Side-chain changes in a minibinder against a PAS domain protein

The surface that the binder covers is largely helical. Near the end of the target chain, a helix displays leucine, tryptophan, isoleucine, methionine and alanine, forming a nonpolar patch with both tall and low features. A neighbouring helix adds more alanines, a glutamate and a glutamine, and a loop supplies an arginine. The target is a PAS domain S-box-containing protein from Rhodovibrionaceae, and the sequence used here may be a single domain of it.

Target sequence: MLLDEAYARITDAERERSFVMSDPARPDNPIVFANDAFLRLTGYARDEVMGHNCRFLQTPETDGASAAALREAMTQPTAITVDILNRAKDGTPFWNRLRIRPIFGDDGSLENFVGVQNPINADDVRASPLWGIASMAM

The binder is a helical minibinder of 69 residues.

Starting design: SKSFPVRLLQTAADKYPQNKDKYLKKLKEVEEIIDSKDSGEEKAQKAYKIFRKLYKEDPDLKKFIDSKF

A model of the two together, with the target as the first chain:
């Protein structure tokens, strides 16, 4: 996916943040675009990210209910926001207020997901899966 | 089509008909939040308060949500 194709499908606010785009038509919904802010946030090189499902950022300590809520949202599909524990390439954990939303073509077909990462302080974490459900009202 | 939090409450109303009127009342409240001019964050906070109260006070809805997540 080219940069101008990715930017045409997202909002100005999303363009200013760390983001990835995935292709759900391919096996396991791989990342097909990642911006420079994402690479700086996570410490991965572009070739390490491309073609992988973004769950590689999760850890054994990542909450199972939050991960299940993400899977449910992607199956519906619907937008969701969850606070999820991620780990950078160097092993540094960080809390990510992750927003994922579907992108539909003009014919109503699901073309992509965009995932926007926002690092947050641990004190601001919303641990309940009810926040994921509530965020689908957005 | 209807958003997932609305569909979740509709499905719960169908599964637990003894609670149907309560769930459909909350469903209408969630629809009003979605259709409001509030920011996305304000909508999420208002919807969270609805689901948190139901989850705390309604064992059938708690069980239903827990079975999905």
């Amino acid at each position: 996916m080219l940069l101008d194709e990715a930017y045409a499908r997202i909002t100005d606010a999303e363009r200013e943040r760390s983001f990835v785009m995935s292709d759900p038509a391919r096996p396991d919904n791989p990342i097909v675009f990642a911006n420079d802010a994402f690479l700086r946030l996570t410490g991965y090189a572009r070739d390490e990210v491309m073609g992988h499902n973004c769950r590689f950022l999760q850890t054994p300590e990542t909450d199972g209910a939050s991960a299940a809520a993400l899977r449910e949202a992607m199956t519906q599909p619907t937008a969701i926001t969850v606070d999820i524990l991620n780990r950078a390439k160097d092993g540094t954990p960080f809390w990510n207020r992750l927003r994922i939303r579907p992108i539909f073509g003009d014919d109503g077909s699901l073309e992509n997901f965009v995932g926007v990462q926002n690092p947050i302080n641990a004190d601001d974490v919303r641990a309940s899966p009810l926040w994921g459900i509530a965020s689908m009202a957005m | 089509s209807k958003s997932f939090p609305v569909r979740l409450l509709q499905t719960a109303a169908d599964k637990y008909p003894q609670n149907k009127d309560k769930y459909l009342k909350k469903l209408k409240e969630v629809e009003e939040i979605i259709d409001s001019k509030d920011s996305g964050e304000e909508k999420a906070q208002k919807a969270y308060k609805i689901f948190r109260k139901l989850y705390k006070e309604d064992p059938d809805l708690k069980k239903f949500i827990d079975s999905k997540f």

All structures and binding outcomes here come from computation, not from experiment. Each variant is made from, and compared with, the best design so far, called the parent.

In the starting model, the binder's first helix presents Phe4, Pro5, Arg7 and Leu8 to the target, and its second contributes Ile34. Its third helix, from Glu41 to Tyr55, runs along the nonpolar patch. Ile65 in its fourth helix and the terminal Phe69 complete the binding face.

1. Changing tyrosine 48 to tryptophan likely makes the design a far looser binder than the parent. Tyr48, in the binder's third helix, rests against target Leu130 and Trp131, whereas the variant cannot be placed reliably on the target. The larger double ring may not fit beside these bulky neighbours. Tyrosine stays.

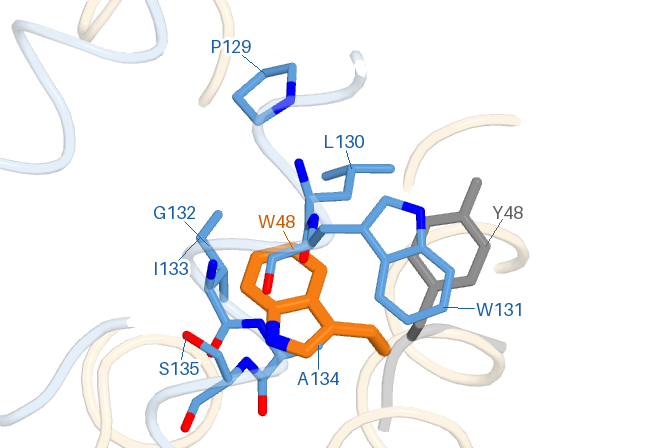
Tyrosine 48 to tryptophan, overlaid on the parent's pose near target Leu130 and Trp131, with the old side chain gray, the new one orange and target residues blue. The close-ups each come from a single predicted structure, whose polar contacts are dashed; a bond that most other predictions lack is treated as absent in the text.

2. The variant with alanine 47 to serine and phenylalanine 51 to tyrosine is predicted to bind worse, and is dropped. Both positions lie in the third helix and keep their partners, residue 47 against target Ala134 and residue 51 against target Ile133. Each change brings a hydroxyl to a nonpolar surface, where shedding water may be costly, but this pair does not show which is responsible.

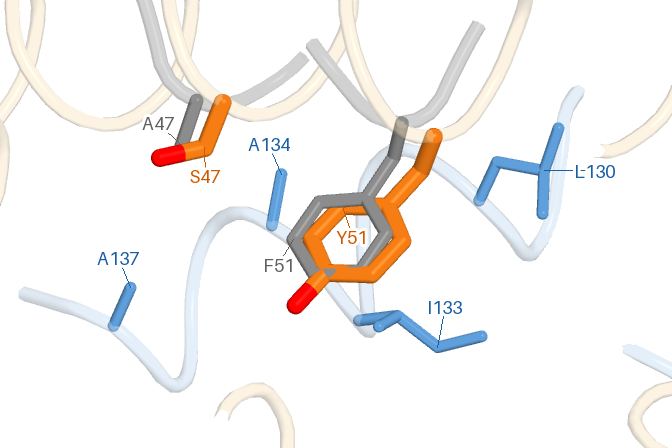
Alanine 47 to serine and phenylalanine 51 to tyrosine beside target Ile133 and Ala134.

3. Once alanine 47 is changed to asparagine and phenylalanine 51 to valine, the binder is expected to grip far more loosely than the parent. No dependable model of the complex emerges. Plausibly the polar amide suits target Ala134 poorly, while valine is too short to replace the ring on target Ile133. Neither change is kept.

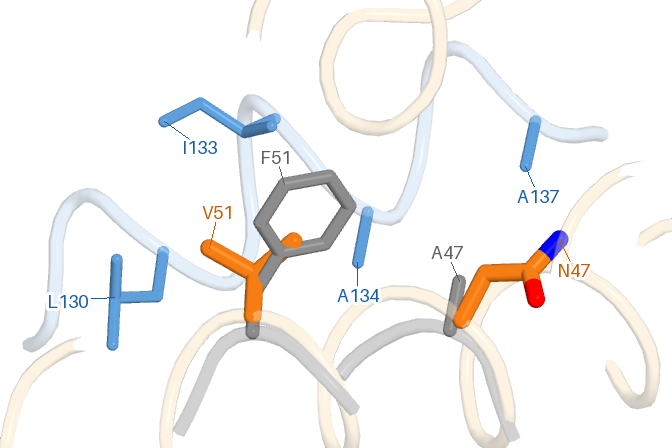
Alanine 47 to asparagine and phenylalanine 51 to valine, overlaid on the parent's pose by target Ile133 and Ala134.

4. Changing alanine 47 to isoleucine together with phenylalanine 51 to tyrosine is likely an improvement. The two positions still meet target Ala134 and Ile133, respectively, although binder Pro5 loses touch with target Ala137. This design differs from variant 2 only at position 47, so with Tyr51 present, isoleucine is favored over serine. A larger nonpolar side chain probably fills the space above the small Ala134 better. The separate effect of Tyr51 is unknown, and both changes pass into the new parent.

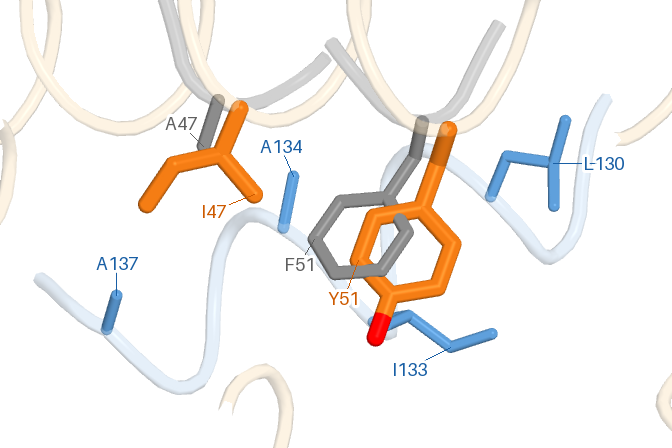
Alanine 47 to isoleucine and phenylalanine 51 to tyrosine beside target Ile133 and Ala134.

5. With tyrosine 48 changed to tryptophan in this new background, predicted binding trails far behind the parent's. Again the model finds no trustworthy arrangement to replace the one with tyrosine on target Leu130 and Trp131. The repeat suggests a difficulty with tryptophan itself, which the changes at binder positions 47 and 51 do not relieve. The parent stands.

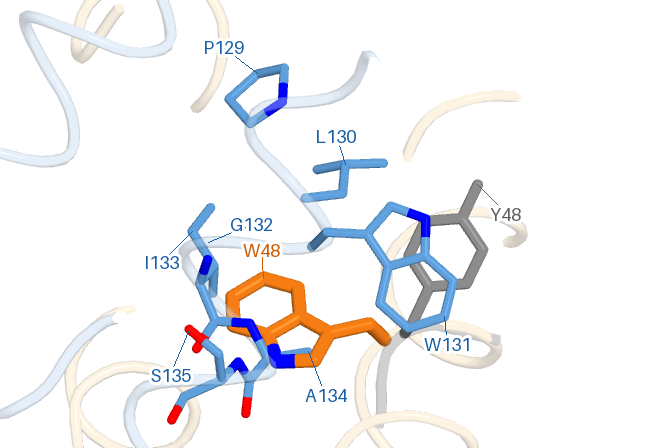
Tyrosine 48 to tryptophan, superimposed on the parent's pose near target Leu130 and Trp131.

6. Changing proline 5 to alanine and alanine 44 to methionine likely gives a looser binder. In the first helix, Pro5 touches target Ile133 and Met136, while Ala5 touches Ala137 instead. In the third helix, residue 44 leaves target Met138 for Trp131, Ala134 and Ser135, and binder Lys43 takes up the contact with Met138. Either the lost proline packing or the added bulk could be the cost. Both changes are discarded.

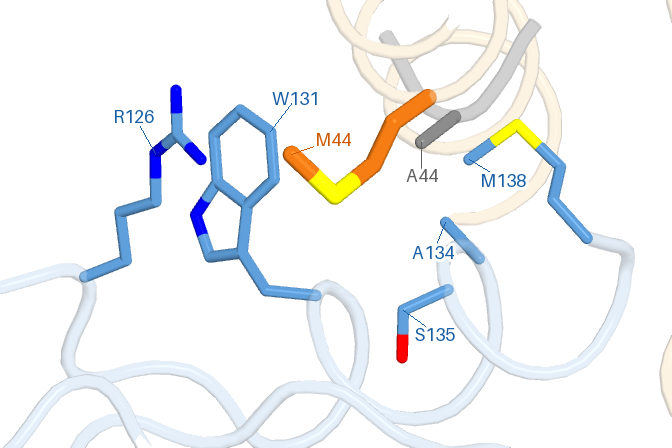
Alanine 44 to methionine among target Trp131, Ala134, Ser135 and Met138.

7. The variant with phenylalanine 4 to arginine and glutamine 45 to glycine is computed to bind far worse, and is set aside. In the parent, Phe4 spans target Glu72, Gln76, Ile133 and Met136, and Gln45 lies on target Trp131. The variant has no well-defined bound position. Losing a ring that bridges two target helices may matter, as may glycine's tendency to destabilize the binder's third helix.

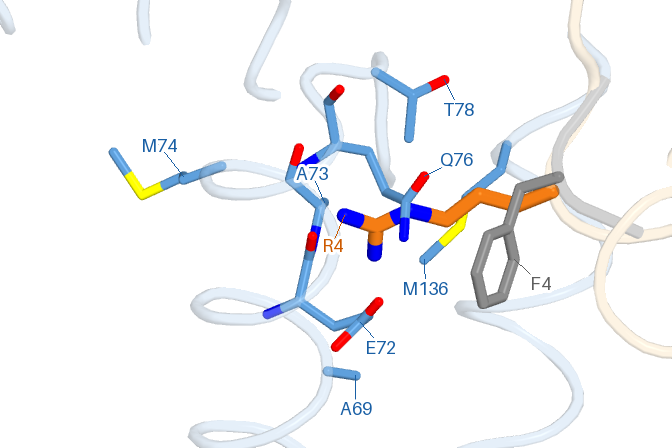
Phenylalanine 4 to arginine, overlaid on the parent's pose near target Glu72, Gln76 and Met136.

8. Once alanine 44 is changed to phenylalanine, the modelled grip is looser than the parent's. The ring gives up target Met138 and reaches Arg126, Trp131, Ala134 and Ser135, while binder Pro5 regains target Ala137. Touching more of the target is therefore no guarantee of a better design. Together with the methionine of variant 6, this suggests that position 44 suits a small side chain, and alanine remains.

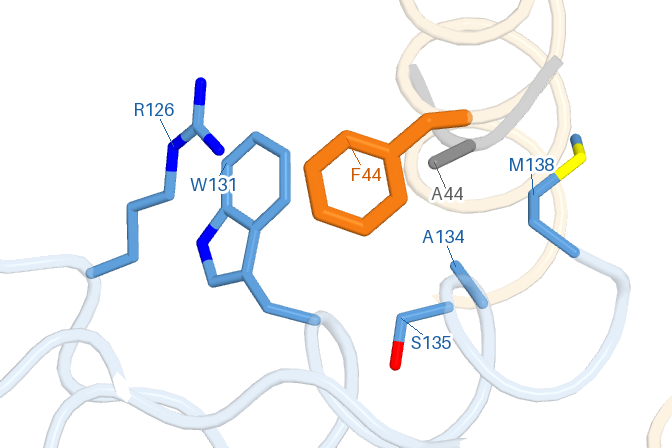
Alanine 44 to phenylalanine among target Arg126, Trp131, Ala134, Ser135 and Met138.

9. Changing arginine 7 to lysine and isoleucine 65 to valine is likely a large setback. Arg7, in the first helix, forms a hydrogen bond to target Gln76, which the shorter lysine only grazes. In the fourth helix, Val65 meets target Leu130 as isoleucine does. The missing hydrogen bond is the more visible explanation, although thinner packing by valine may contribute. Neither of these seemingly conservative changes is retained.

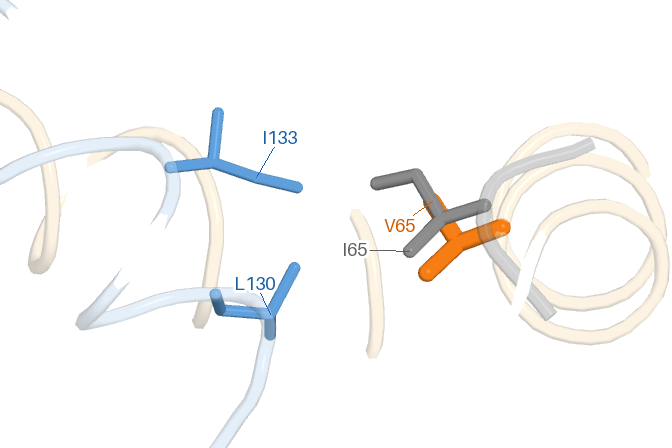
Isoleucine 65 to valine beside target Leu130 and Ile133.

10. With phenylalanine 4 changed to tyrosine and glutamine 45 to aspartate, predicted binding surpasses that of the parent. Tyr4 preserves the ring's contacts with target Glu72, Gln76, Ile133 and Met136 and adds a hydrogen bond to Glu72. Asp45 has little of glutamine's contact with target Trp131, and binder Pro5 recovers target Ala137. The new hydrogen bond is a plausible source of the gain, but the changes are not tested apart. Both are carried forward.

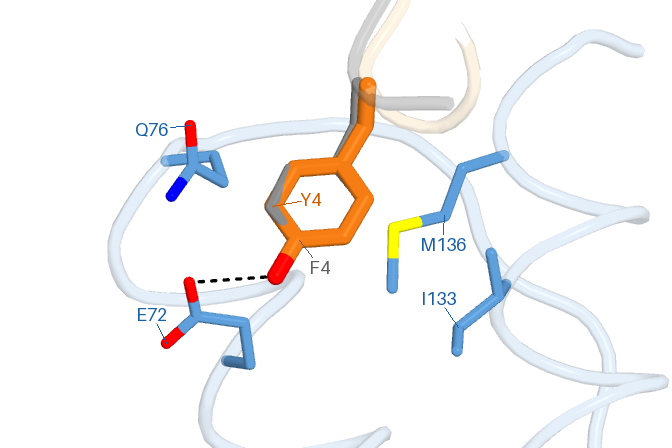
Phenylalanine 4 to tyrosine among target Glu72, Gln76, Ile133 and Met136.

11. Changing proline 5 to phenylalanine and phenylalanine 69 to arginine likely makes a much looser binder. In the parent, Pro5 nestles against target Ile133, Met136 and Ala137, and the terminal Phe69 covers target Ala68, Ala69, Glu72, Pro129 and Ile133. The variant's placement is too uncertain to describe. A ring may crowd the proline's site, and a charged group may suit the mostly nonpolar site of Phe69 poorly. The parent is unchanged.

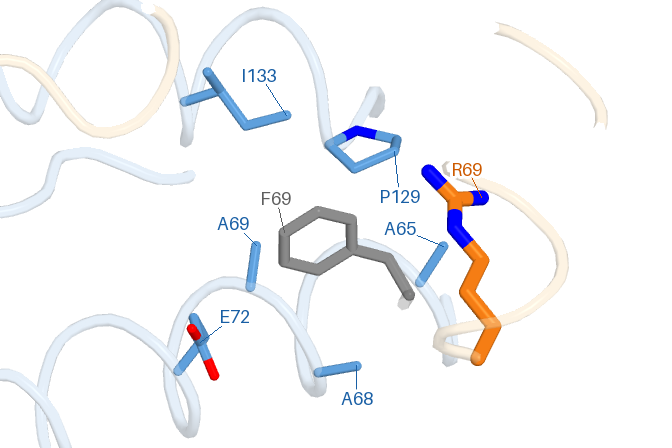
Phenylalanine 69 to arginine, overlaid on the parent's pose near target Ala68, Ala69, Glu72, Pro129 and Ile133.

12. The tyrosine 4 to arginine variant is predicted to bind far worse, and is dropped. Arginine might seem a natural partner for target Glu72, yet in the model it touches only Met136. The losses spread, as binder Arg7 gives up its hydrogen bond to target Gln76, binder Ile34 leaves target Ala137, and binder Phe69 leaves target Ala68. The ring at position 4 thus appears to help seat other parts of the binder.

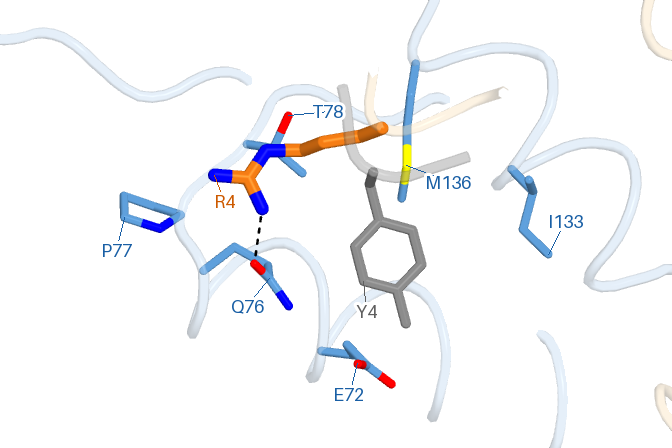
Tyrosine 4 to arginine among target Glu72, Gln76, Ile133 and Met136.

13. Once tyrosine 4 is changed to tryptophan and proline 5 to leucine, the expected grip is far weaker than the parent's. The original residues both lie on target Ile133 and Met136, and their replacements yield no reliable complex. Enlarging adjacent side chains may overfill this site, and tryptophan lacks the hydroxyl that can bond to target Glu72. Tyr4 and Pro5 stay.

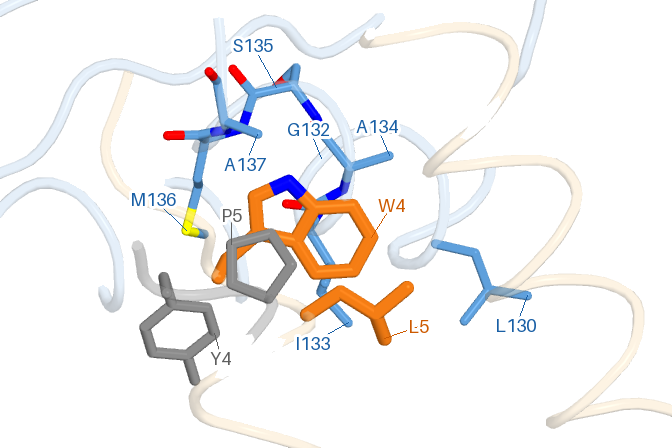
Tyrosine 4 to tryptophan and proline 5 to leucine, superimposed on the parent's pose by target Ile133, Met136 and Ala137.

14. Changing serine 3 to alanine likely makes no real difference. Ser3, in the loop before the first helix, only brushes target Met136 and Ala137. Alanine settles against Ala137, but binder Pro5 loses target Ile133, and these small shifts may offset each other. The parent keeps its serine.

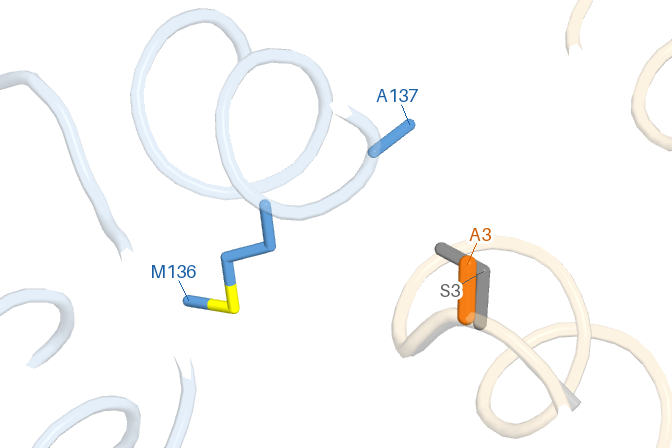
Serine 3 to alanine beside target Met136 and Ala137.

15. With aspartate 45 changed to valine, computed binding exceeds that of the parent. Aspartate hardly reaches target Trp131, whereas valine lies against it, and a nonpolar side chain is presumably a better partner for the indole ring than a carboxylate. Further along the third helix, binder Tyr48 gains a hydrogen bond to the backbone of target Ala127, and binder Arg52 meets target Leu130. Although binder Pro5 loses target Ile133, the third helix seems better seated. This variant becomes the parent.

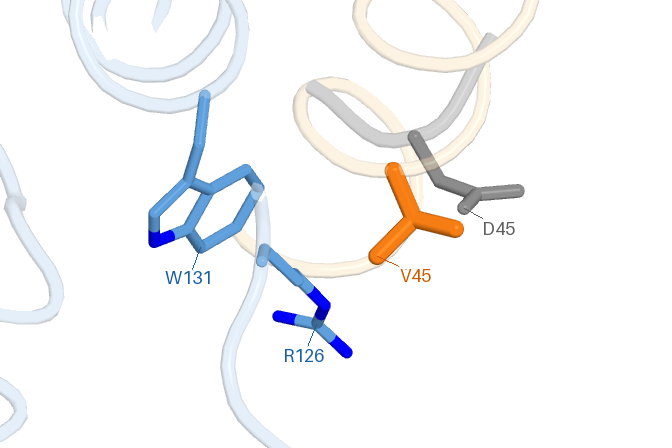
Aspartate 45 to valine beside target Arg126 and Trp131.

16. Changing phenylalanine 69 to leucine likely loosens binding greatly. Leucine still touches target Ala68, Ala69 and Pro129, but no longer Glu72 or Ile133. The salt bridge from binder Lys68 to target Glu72 also disappears, as do the contacts of binder Pro5 with target Ala137 and binder Arg52 with target Leu130. Nonpolar character alone seems insufficient where a broad ring spans the site. Phe69 is retained.

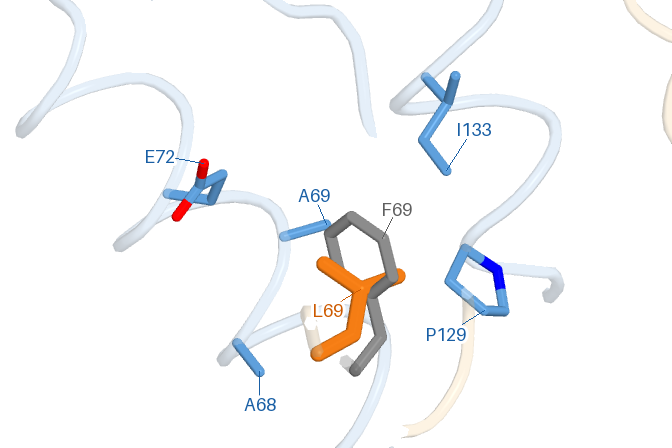
Phenylalanine 69 to leucine among target Ala68, Ala69, Glu72, Pro129 and Ile133.

17. The variant with tyrosine 4 to glutamate and phenylalanine 69 to tyrosine is modelled as binding far worse, and is rejected. Both parent rings touch target Glu72 and Ile133, while the variant finds no convincing position. Glutamate would replace a ring with a negative charge beside Glu72, and Tyr69 might bury an unpaired hydroxyl. Their shares of the loss cannot be separated.

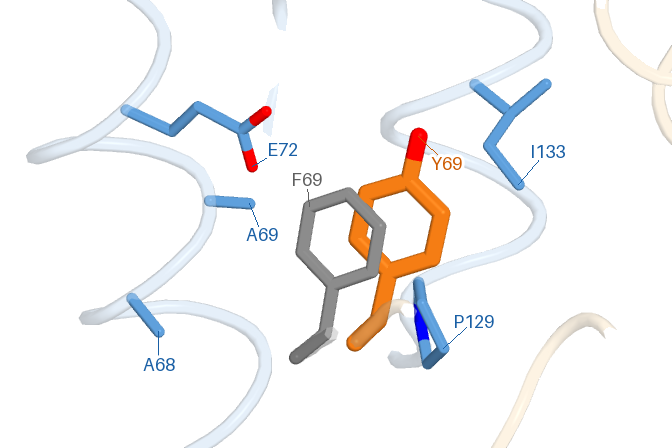
Phenylalanine 69 to tyrosine among target Ala68, Ala69, Glu72, Pro129 and Ile133.

18. Once tyrosine 4 alone is changed to tryptophan, the binder is predicted to hold the target far more loosely. Tyrosine bonds to target Glu72 and fits against Gln76, Ile133 and Met136, but with tryptophan the complex cannot be modelled with confidence. Unlike variant 13, this isolates the change, and it suggests that the site needs a ring of a particular size and shape. Tyrosine is kept.

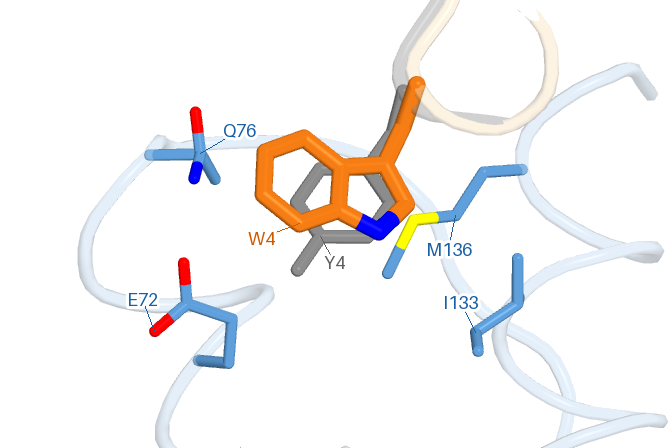
Tyrosine 4 to tryptophan among target Glu72, Gln76, Ile133 and Met136.

19. Changing leucine 8 to threonine and isoleucine 34 to methionine is likely a major setback. In the parent, Leu8 of the first helix rests on target Ile133, and Ile34 of the second on target Ala137. The variant's bound arrangement is unresolved, so its contacts offer no explanation. Threonine is shorter and more polar than leucine, and methionine more flexible than isoleucine, so either could disturb the packing. Neither is adopted.

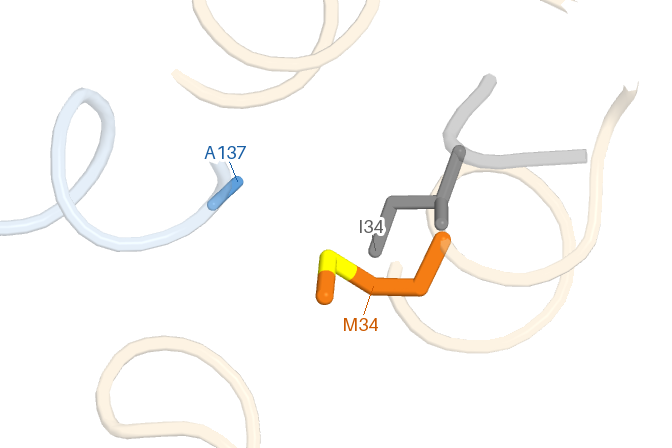
Isoleucine 34 to methionine beside target Ala137.

The best design overall is variant 15. It differs from the start by phenylalanine 4 to tyrosine, glutamine 45 to valine (by way of aspartate), alanine 47 to isoleucine and phenylalanine 51 to tyrosine. It is predicted to bind far better than the starting design, and its interface is modelled with confidence.

Final design: SKSYPVRLLQTAADKYPQNKDKYLKKLKEVEEIIDSKDSGEEKAVKIYKIYRKLYKEDPDLKKFIDSKF

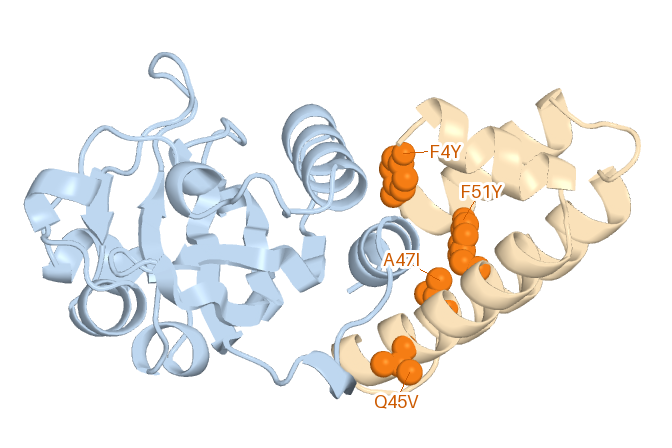
The whole final complex, with the target pale blue, the binder pale orange and the side chains that differ from the start as orange spheres.

Against this target, the predictions favor a closely fitted cover for the nonpolar helix. On the binder's third helix, this means valine at 45 against target Trp131, isoleucine at 47 over target Ala134, and a small alanine at 44. Tyrosine at 48 lies on target Leu130 and Trp131 and bonds to the backbone of Ala127. Binder Tyr51 covers target Leu130 and Ile133, though its advantage over phenylalanine is untested.

The predictions also favor single aromatic rings where the binder spans the two target helices, namely tyrosine at 4, hydrogen bonded to target Glu72, and phenylalanine at 69. Polar links accompany this packing, from binder Arg7, Glu41 and Lys68 to target Gln76, Arg126 and Glu72, respectively. Binder Pro5, Arg7, Leu8, Ile34 and Ile65 seem worth preserving, although each is changed only as part of a pair. The clearest choices to avoid are tryptophan at 4 or 48, arginine at 4, leucine at 69 and a bulky ring at 44, while aspartate at 45 and serine at 47 are predicted to serve less well than branched nonpolar side chains.